Fitting a nanobody to the strand surface of a DUF1579 family protein

A surface that mixes hydrophobic and acidic side chains poses a chemical problem: a binder must cover the nonpolar groups without leaving the neighbouring carboxylates short of hydrogen bonds. The target here, a DUF1579 family protein from the FCB group, presented such a surface on its strands and adjoining loops. All structures and binding outcomes below were computed by a predictive model, and none was measured experimentally.

The target sequence was: MESDLNAAQPPRPGPEHAALAPFIGRWRTSGQVLASGSAPALEIAGVDEYEWLPGGFFLLHRVDVRIGGEPARALEIIGWDAGRGTYFMRSFDDQGNAGEMQARVHADGTWRFAGDTERFTGVFSDGGDTLTGRWERREGDEWLPWMDVHLTKGDG

The starting nanobody, of 122 residues, was: QVQLVESGGGSAQPGGSLRLSCAVSGSIQGILFIGWFRQAPGKQRELVARISNRSGRTNYADSVKGRFTISRDNGWNTVYLQSNSLKPEDSAVYYCNVLKLKYVGYGLEEYWGQGTQVTVSS

Structure prediction before any mutation:
Amino acid sequence: MESDLNAAQPPRPGPEHAALAPFIGRWRTSGQVLASGSAPALEIAGVDEYEWLPGGFFLLHRVDVRIGGEPARALEIIGWDAGRGTYFMRSFDDQGNAGEMQARVHADGTWRFAGDTERFTGVFSDGGDTLTGRWERREGDEWLPWMDVHLTKGDG
Amino acid sequence: QVQLVESGGGSAQPGGSLRLSCAVSGSIQGILFIGWFRQAPGKQRELVARISNRSGRTNYADSVKGRFTISRDNGWNTVYLQSNSLKPEDSAVYYCNVLKLKYVGYGLEEYWGQGTQVTVSS
Repeated sequence: MESDLNAAQPPRPGPEHAALAPFIGRWRTSGQVLASGSAPALEIAGVDEYEWLPGGFFLLHRVDVRIGGEPARALEIIGWDAGRGTYFMRSFDDQGNAGEMQARVHADGTWRFAGDTERFTGVFSDGGDTLTGRWERREGDEWLPWMDVHLTKGDG
Repeated sequence: QVQLVESGGGSAQPGGSLRLSCAVSGSIQGILFIGWFRQAPGKQRELVARISNRSGRTNYADSVKGRFTISRDNGWNTVYLQSNSLKPEDSAVYYCNVLKLKYVGYGLEEYWGQGTQVTVSS
């Protein structure tokens, strides 16, 4: 712990990187795109998996879900941007799309991921074995609920 | 960034047929579902039919099952709604709709056409 000041030593992950640890694991995902006045709900089901990349600075997040039965697969990299003082997430899907969000963890352990017009709020519970989250989208100056997800750790 | 252009609306007699078309263009990568909704005066917009872009599976409202068929022409990115055995209750503005991935897995966008009127006389 004391050796991080030595200029000749390789860098090591710090507290901000360690804060990502609750995501680690293989999660059974369930949820839905919420019904709106214009569309019925769509089921979300599948697997979300997070692991450390070598070095312990970044998470690799694999998404393998179905939305209304339609496959949605992706890879996401999550890391800490010391210069900005925030986390980032970069996403790459199986349709050629790429995206980026910033994220923060609040003192109560709540995670918030946000882009320009969408945001996710997630809370770990059950000793870290459950992650419950809500996606919202911006419509003008309002944030409206859009998708709910429930992730449970393990083979299920 | 997705453009939707409906056509094929108009008037029909009870028991008649109309074929609605929706031309889909622009940034089409990541489309999950293409479908038809309708809205009668004073009512909420309701799903009529939806087709999964990759799998081709279809879903229909109970009120149109057996009468309406959704299909797709992959060569022109066109989705059709063949509307048979029309009833006065089918009178509405029909809207084409796309649900598209914006980000990996969880980011979705929704696009609507301008609508096309279907009127079934009594």

At the outset, the binder's CDR1 and CDR2 loops lay around target residues Ile67 to Glu70, while CDR3 stretched across the strands. A script chose the mutations, and each step was compared with the parent, meaning the best design so far. Mutations were carried forward only when the design ranked better.

The first step, Leu108Thr in CDR3, ranked worse. The leucine had rested against Val33 and Trp146 of the target, and with threonine the model could no longer place the binder reliably. A shorter, more polar side chain was probably a poor cover for this hydrophobic patch.

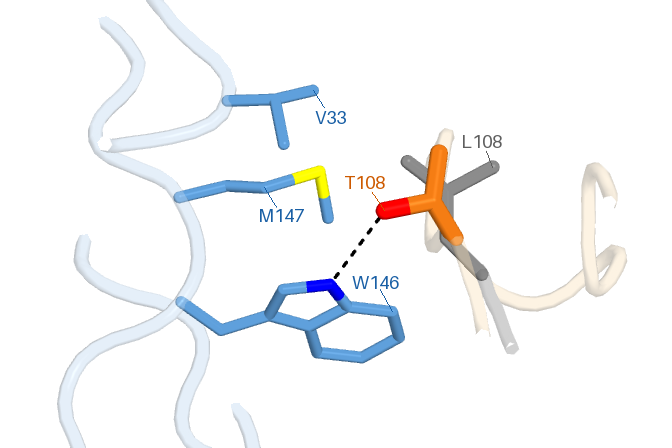
Leu108Thr is shown with the old side chain in gray, the new one in orange, and target Val33, Trp146 and Met147 in blue. Each close-up shows one of several predicted models, with close polar atoms joined by dashes; a bond that most other predictions lack is treated as absent in the text.

Glu109Ala in CDR3 raised predicted affinity and gave a new parent. Both side chains only grazed the target near Trp146. Elsewhere, the backbones of binder Leu47 and Gly105 gained hydrogen bonds to target Ser38 and Glu76, respectively, while binder Leu108 left target Val33. Removing a negative charge near target Glu118 may have eased repulsion.

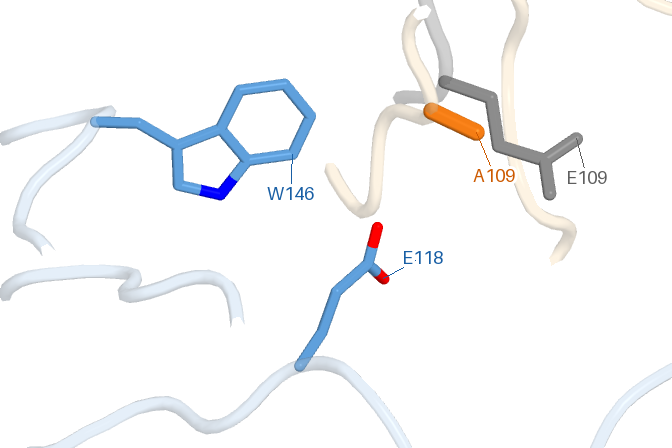
Glu109Ala is shown beside target Glu118 and Trp146.

Gln29Gly in CDR1 and Tyr103Asp in CDR3 were together computed to be favorable, and both were kept. Position 29 retained its backbone hydrogen bond to target Asn97. Where the tyrosine had simply leaned on target Gly99, the aspartate also touched Ala98 and formed a backbone-to-backbone hydrogen bond with Gly99. That pairing may have steadied the loop, although neither mutation was tested alone.

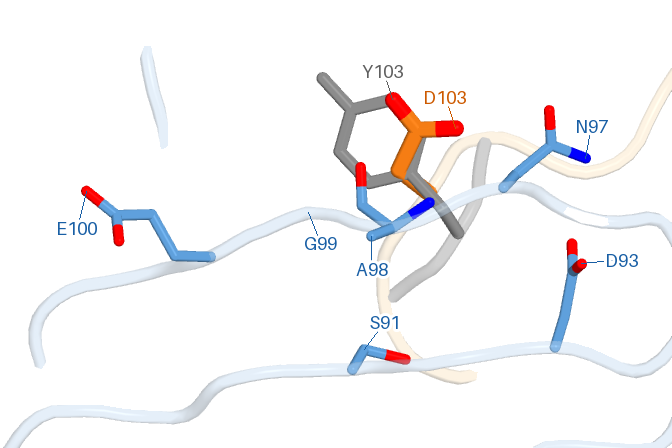
Tyr103Asp is shown with target Asn97, Ala98, Gly99 and Glu100.

With Gly107Ser in CDR3, computed binding went up, and the serine joined the parent. Glycine had hardly reached the target, whereas serine hydrogen-bonded to target Glu118 and took over a contact with target Trp135 from binder Tyr106. Its small hydroxyl group plausibly suited a carboxylate lying beside an aromatic ring.

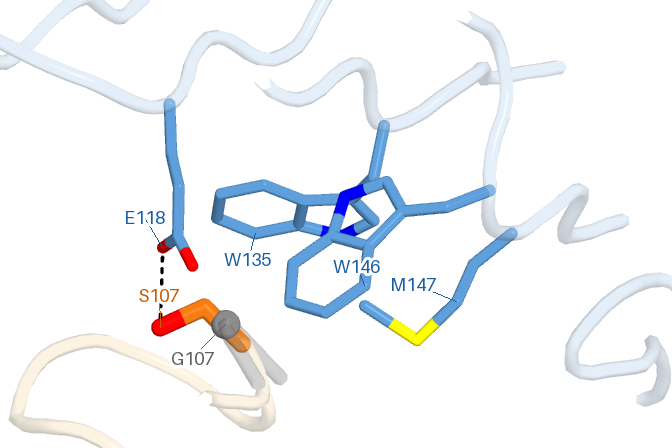
Gly107Ser is shown near target Glu118, Trp135 and Met147.

Leu101Asn in CDR3 made the design less likely to bind, by the model. Leucine had packed against target Ala72, but asparagine only brushed that residue, Ile67 and Pro71. The amide apparently gave up a nonpolar contact without earning a hydrogen bond.

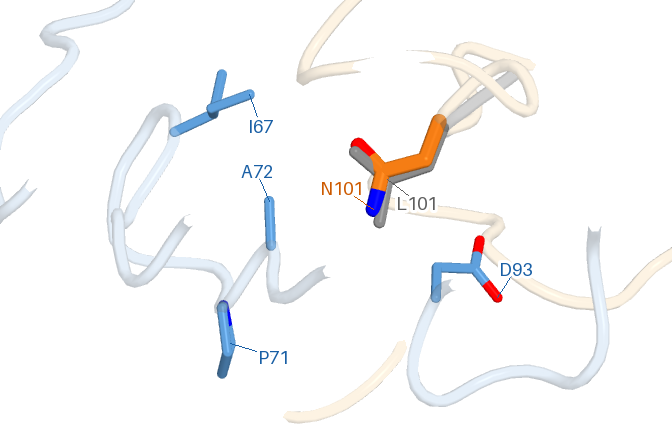
Leu101Asn is shown with target Ile67, Pro71 and Ala72.

The step combining Ser52Tyr in CDR2 with Lys100Leu and Val104His in CDR3 ranked far worse. Position 52 still touched target Glu70, and position 100 had little contact either way. Valine had nestled among target Met89, Ser91 and Gly99 to Met101, whereas histidine reached toward Trp135 and Glu118. Binder Phe33 and Ser107 also lost packing. Crowding by the larger rings was possible, but no single mutation could be blamed.

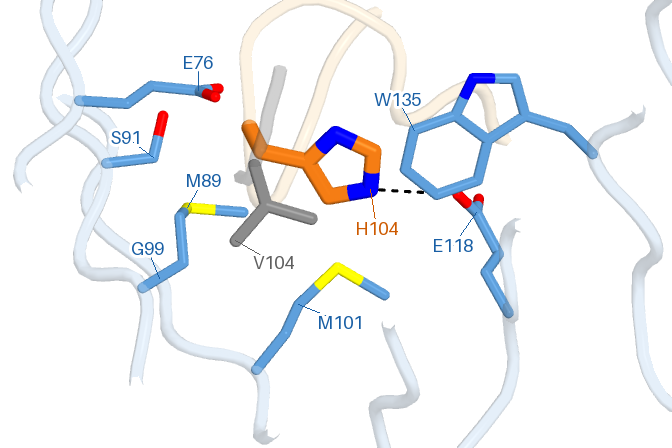
Val104His is shown among target Met89, Met101, Glu118 and Trp135.

Ser52Met lowered predicted affinity. Methionine lay against target Glu70 just as serine had, so the contacts did not explain the loss. A small polar group may simply have been a better neighbour for the carboxylate.

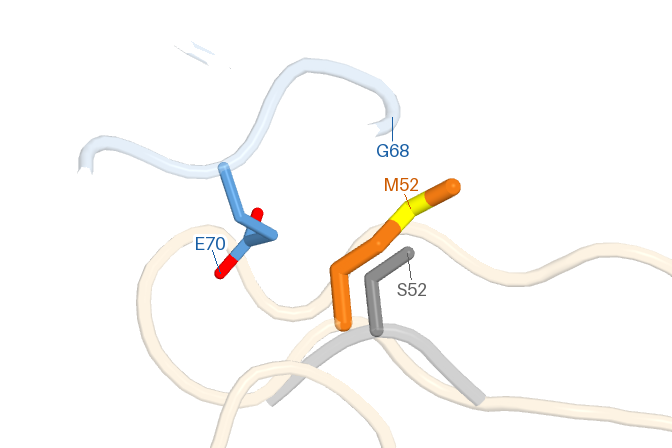
Ser52Met is shown beside target Gly68 and Glu70.

Val104Ala, Tyr106Lys and Ser107Gly, all in CDR3, sent computed binding sharply down. The tyrosine had hydrogen-bonded to target Asp48 and covered Val63, Val65 and Val149. Lysine instead formed a salt bridge with target Glu76, in a shifted pose. Alanine lost the valine's packing partners, and glycine gave up the hydrogen bond to target Glu118. The new charge pair seemingly could not repay these combined losses.

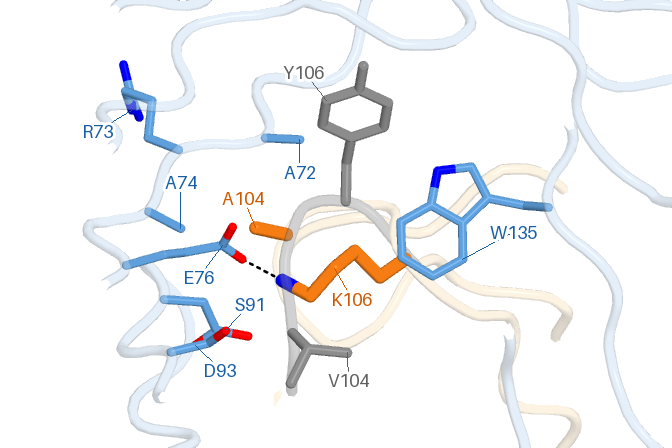
Tyr106Lys and Val104Ala are shown with target Ala74, Glu76, Asp93 and Trp135.

Val104Ser with Gly105Pro in CDR3 left predicted affinity about the same, so the parent stood. Serine traded the valine's packing for a hydrogen bond to target Glu76. Proline made the opposite trade, replacing glycine's backbone hydrogen bonds to target Glu76 and Ser91 with packing against Val63 and Ala74. The gains and losses may have cancelled.

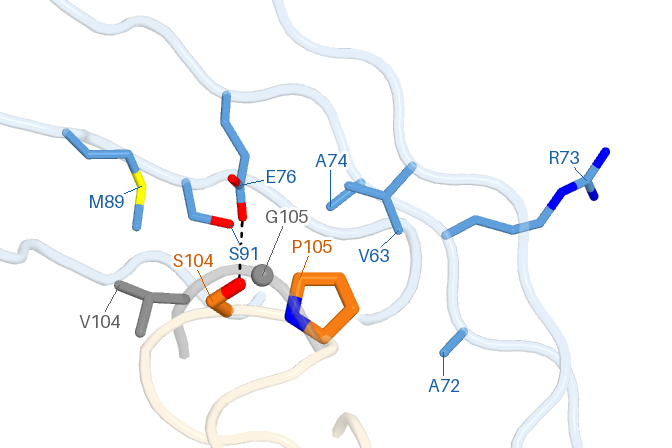
Val104Ser and Gly105Pro are shown with target Val63, Ala74, Glu76 and Ser91.

Ser52Thr and Ser107Arg were jointly computed to be unfavorable. Locally, both looked reasonable: threonine added a hydrogen bond to target Glu70, and arginine formed a salt bridge with target Glu118. However, binder Lys102 and Asp103 lost their respective hydrogen bonds to target Thr117 and Gly99. Making room for arginine may have disturbed the loop, though its effect was not isolated.

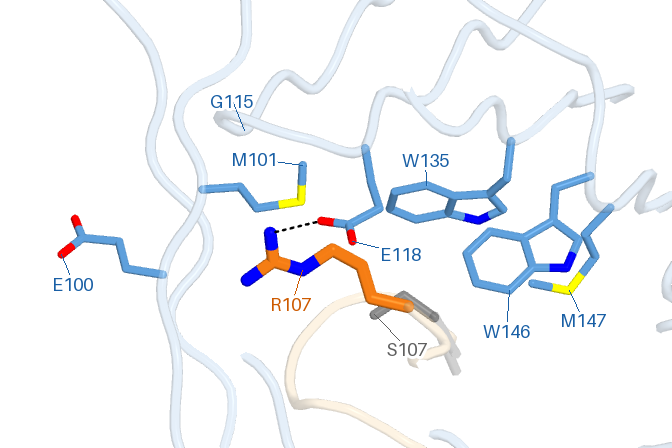
Ser107Arg is shown near target Met101, Glu118 and Trp135.

After Leu32Val in CDR1, predicted affinity was much lower. Leucine had spanned target Ile67 and Glu70, but the shorter valine reached only Glu70. Binder Val104 also came away from target Met89 and Ser91. Since both side chains were hydrophobic, length or branching was the likelier cause.

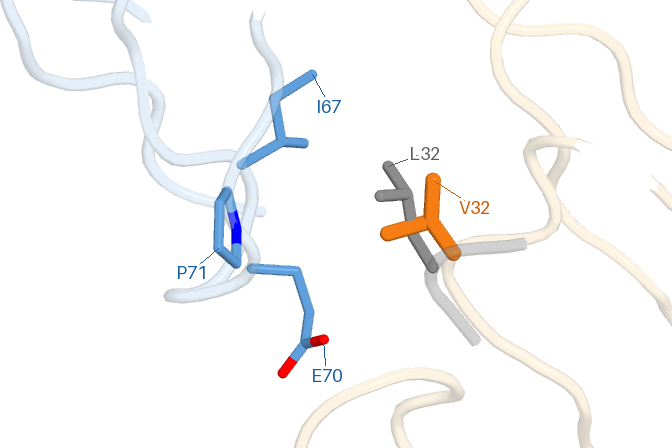
Leu32Val is shown with target Ile67, Glu70 and Pro71.

Ser55Thr in CDR2 with Val104Thr ranked about level with the parent, and neither was retained. Position 55 preserved its hydrogen bonds to target Glu70. Threonine at 104, close to valine in shape, still met target Met89, Ser91 and Met101. Both replacements apparently conserved enough of the original fit.

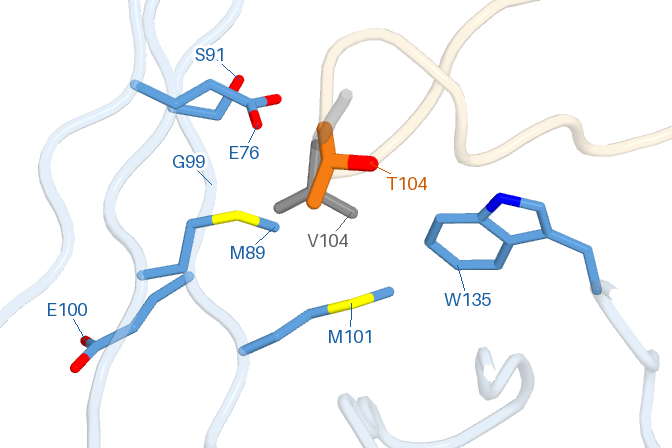
Val104Thr is shown among target Met89, Ser91 and Met101.

Arg54Lys in CDR2, with Tyr106Lys and Glu110Asp in CDR3, made the design far less likely to bind, by the model. In the parent, the arginine had contacted target Glu70 and Pro71, the tyrosine had covered the target's valine cluster, and the glutamate had paired with target Arg137. The mutant yielded no dependable structure from which to read new contacts. Tyr106Lys had again accompanied a large loss, making it a suspect without proving it responsible.

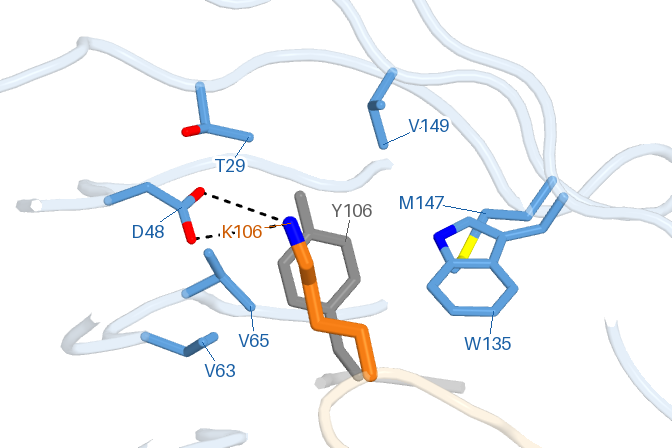
Tyr106Lys is shown with target Asp48, Val63, Val65 and Val149.

Asp103Asn left computed binding essentially unchanged and was not adopted. Asparagine preserved the backbone pairing with target Gly99 and added a hydrogen bond to the backbone of target Ala98. This suggested that main-chain placement mattered more here than negative charge.

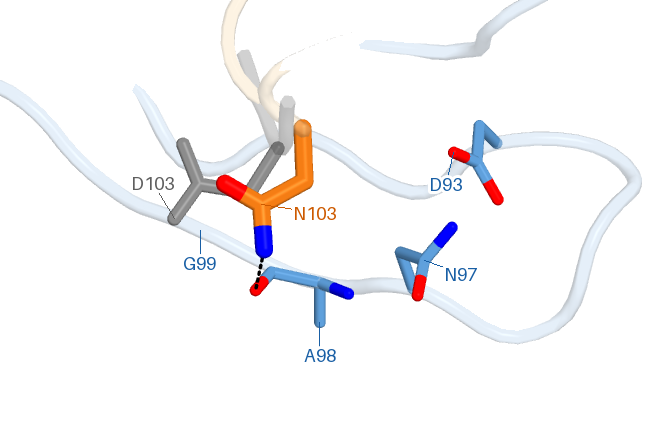
Asp103Asn is shown beside target Asn97, Ala98 and Gly99.

Leu32Gln ranked about the same, and leucine stayed. Glutamine replaced the packing against target Ile67 and Glu70 with hydrogen bonds to the backbone of Glu70 and Pro71. Taken with the valine result, this implied that the position needed reach and could use either polar or nonpolar chemistry.

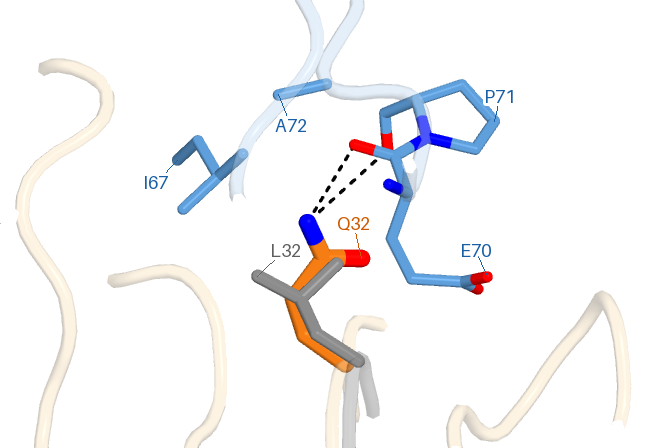
Leu32Gln is shown with target Ile67, Glu70 and Pro71.

Ser52Arg was computed to be unfavorable. Arginine kept contact with target Glu70 and hydrogen-bonded to the backbone of Gly68, but binder Ser55 lost its backbone hydrogen bond to target Glu70. As with methionine, a long side chain seemed ill suited to this spot, even with a complementary charge.

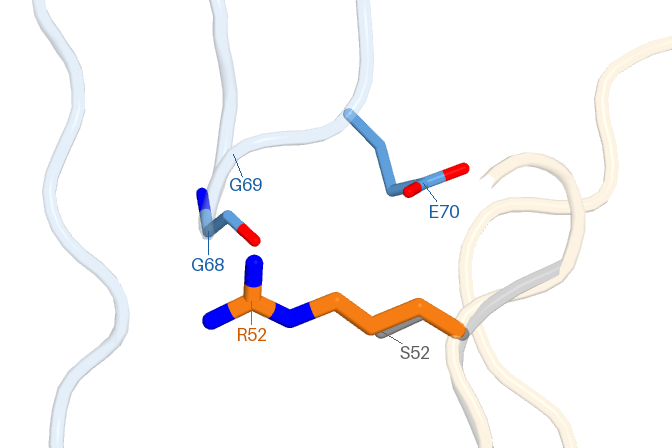
Ser52Arg is shown beside target Gly68, Gly69 and Glu70.

Leu101Tyr caused a large fall in predicted affinity. Tyrosine retained the contact with target Ala72 and reached Asp93, but binder Val104 lost its packing against target Met89 and Ser91. The ring may have displaced the neighbouring part of CDR3. Leucine thus appeared to offer packing that asparagine lacked, without tyrosine's bulk.

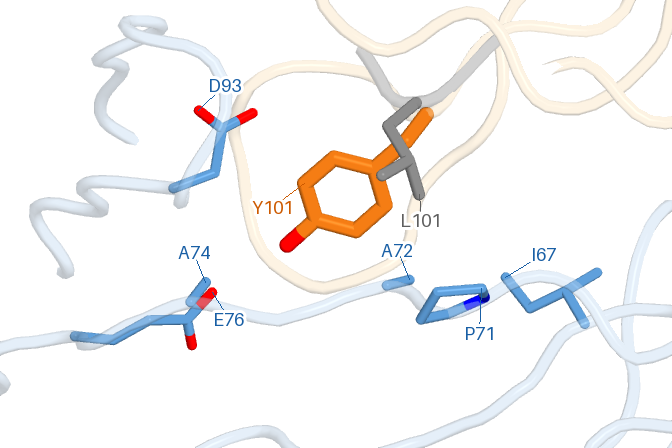
Leu101Tyr is shown near target Ala72, Ala74 and Asp93.

Arg57Ile in CDR2, together with Val104Gly and Gly105Pro, ranked better, and all three were kept. Arginine had lacked a stable partner, whereas isoleucine settled against target Gly69. Glycine surrendered the valine's packing, while proline exchanged backbone hydrogen bonds for packing against target Val63, Ala74, Glu76 and Ser91. Binder Ile31 and Arg50 also gained contacts, although Leu101 left target Ala72. Because proline with Ser104 had brought no gain, glycine may have let the ring seat more fully, or isoleucine may have supplied the benefit.

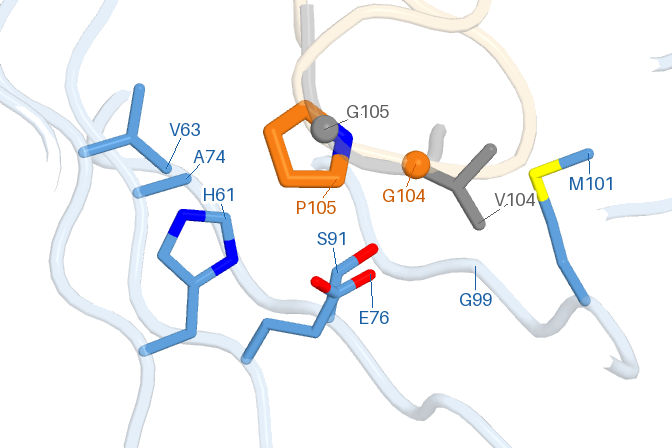
Val104Gly and Gly105Pro are shown with target Val63, Ala74, Glu76 and Ser91.

This design was the best overall, with a confidently predicted interface, and it ranked far better than the start. It carried Gln29Gly, Arg57Ile, Tyr103Asp, Val104Gly, Gly105Pro, Gly107Ser and Glu109Ala.

Its sequence was: QVQLVESGGGSAQPGGSLRLSCAVSGSIGGILFIGWFRQAPGKQRELVARISNRSGITNYADSVKGRFTISRDNGWNTVYLQSNSLKPEDSAVYYCNVLKLKDGPYSLAEYWGQGTQVTVSS

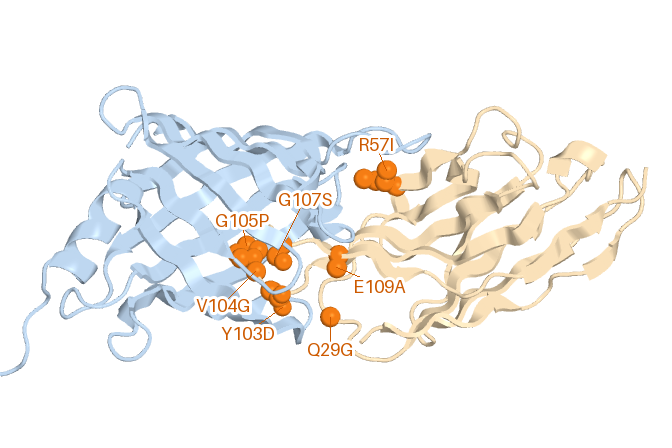
The whole final complex is shown with the target in pale blue, the binder in pale orange, and side chains that differ from the start as orange spheres.

The predictions favored a binder that held the target in two regions. Around target Glu70, binder residues 52 to 55 supplied hydrogen bonds, flanked by packing from Leu32, Phe33 and Ile57. Position 52 did best as a small serine, and position 32 needed the reach of leucine or glutamine. Across the strands, the favored CDR3 placed Pro105, preceded by glycine, against target Val63 and Ala74. Binder Tyr106 offered a ring to the target's valines and a hydroxyl to its Asp48, while Ser107 offered a hydroxyl to target Glu118. Binder Leu108 covered target Trp146, and Glu110 paired with target Arg137. The model also preferred leucine at 101 and alanine over glutamate at 109, and accepted aspartate or asparagine at 103.

The predictions disfavored long side chains at binder position 52, valine at 32, asparagine or tyrosine at 101, and threonine at 108. Histidine at 104, lysine at 106 and arginine at 107 were suspect only from combined mutations. In general, they favored side chains sized to preserve neighbouring contacts over those that gained a hydrogen bond or salt bridge at their neighbours' expense.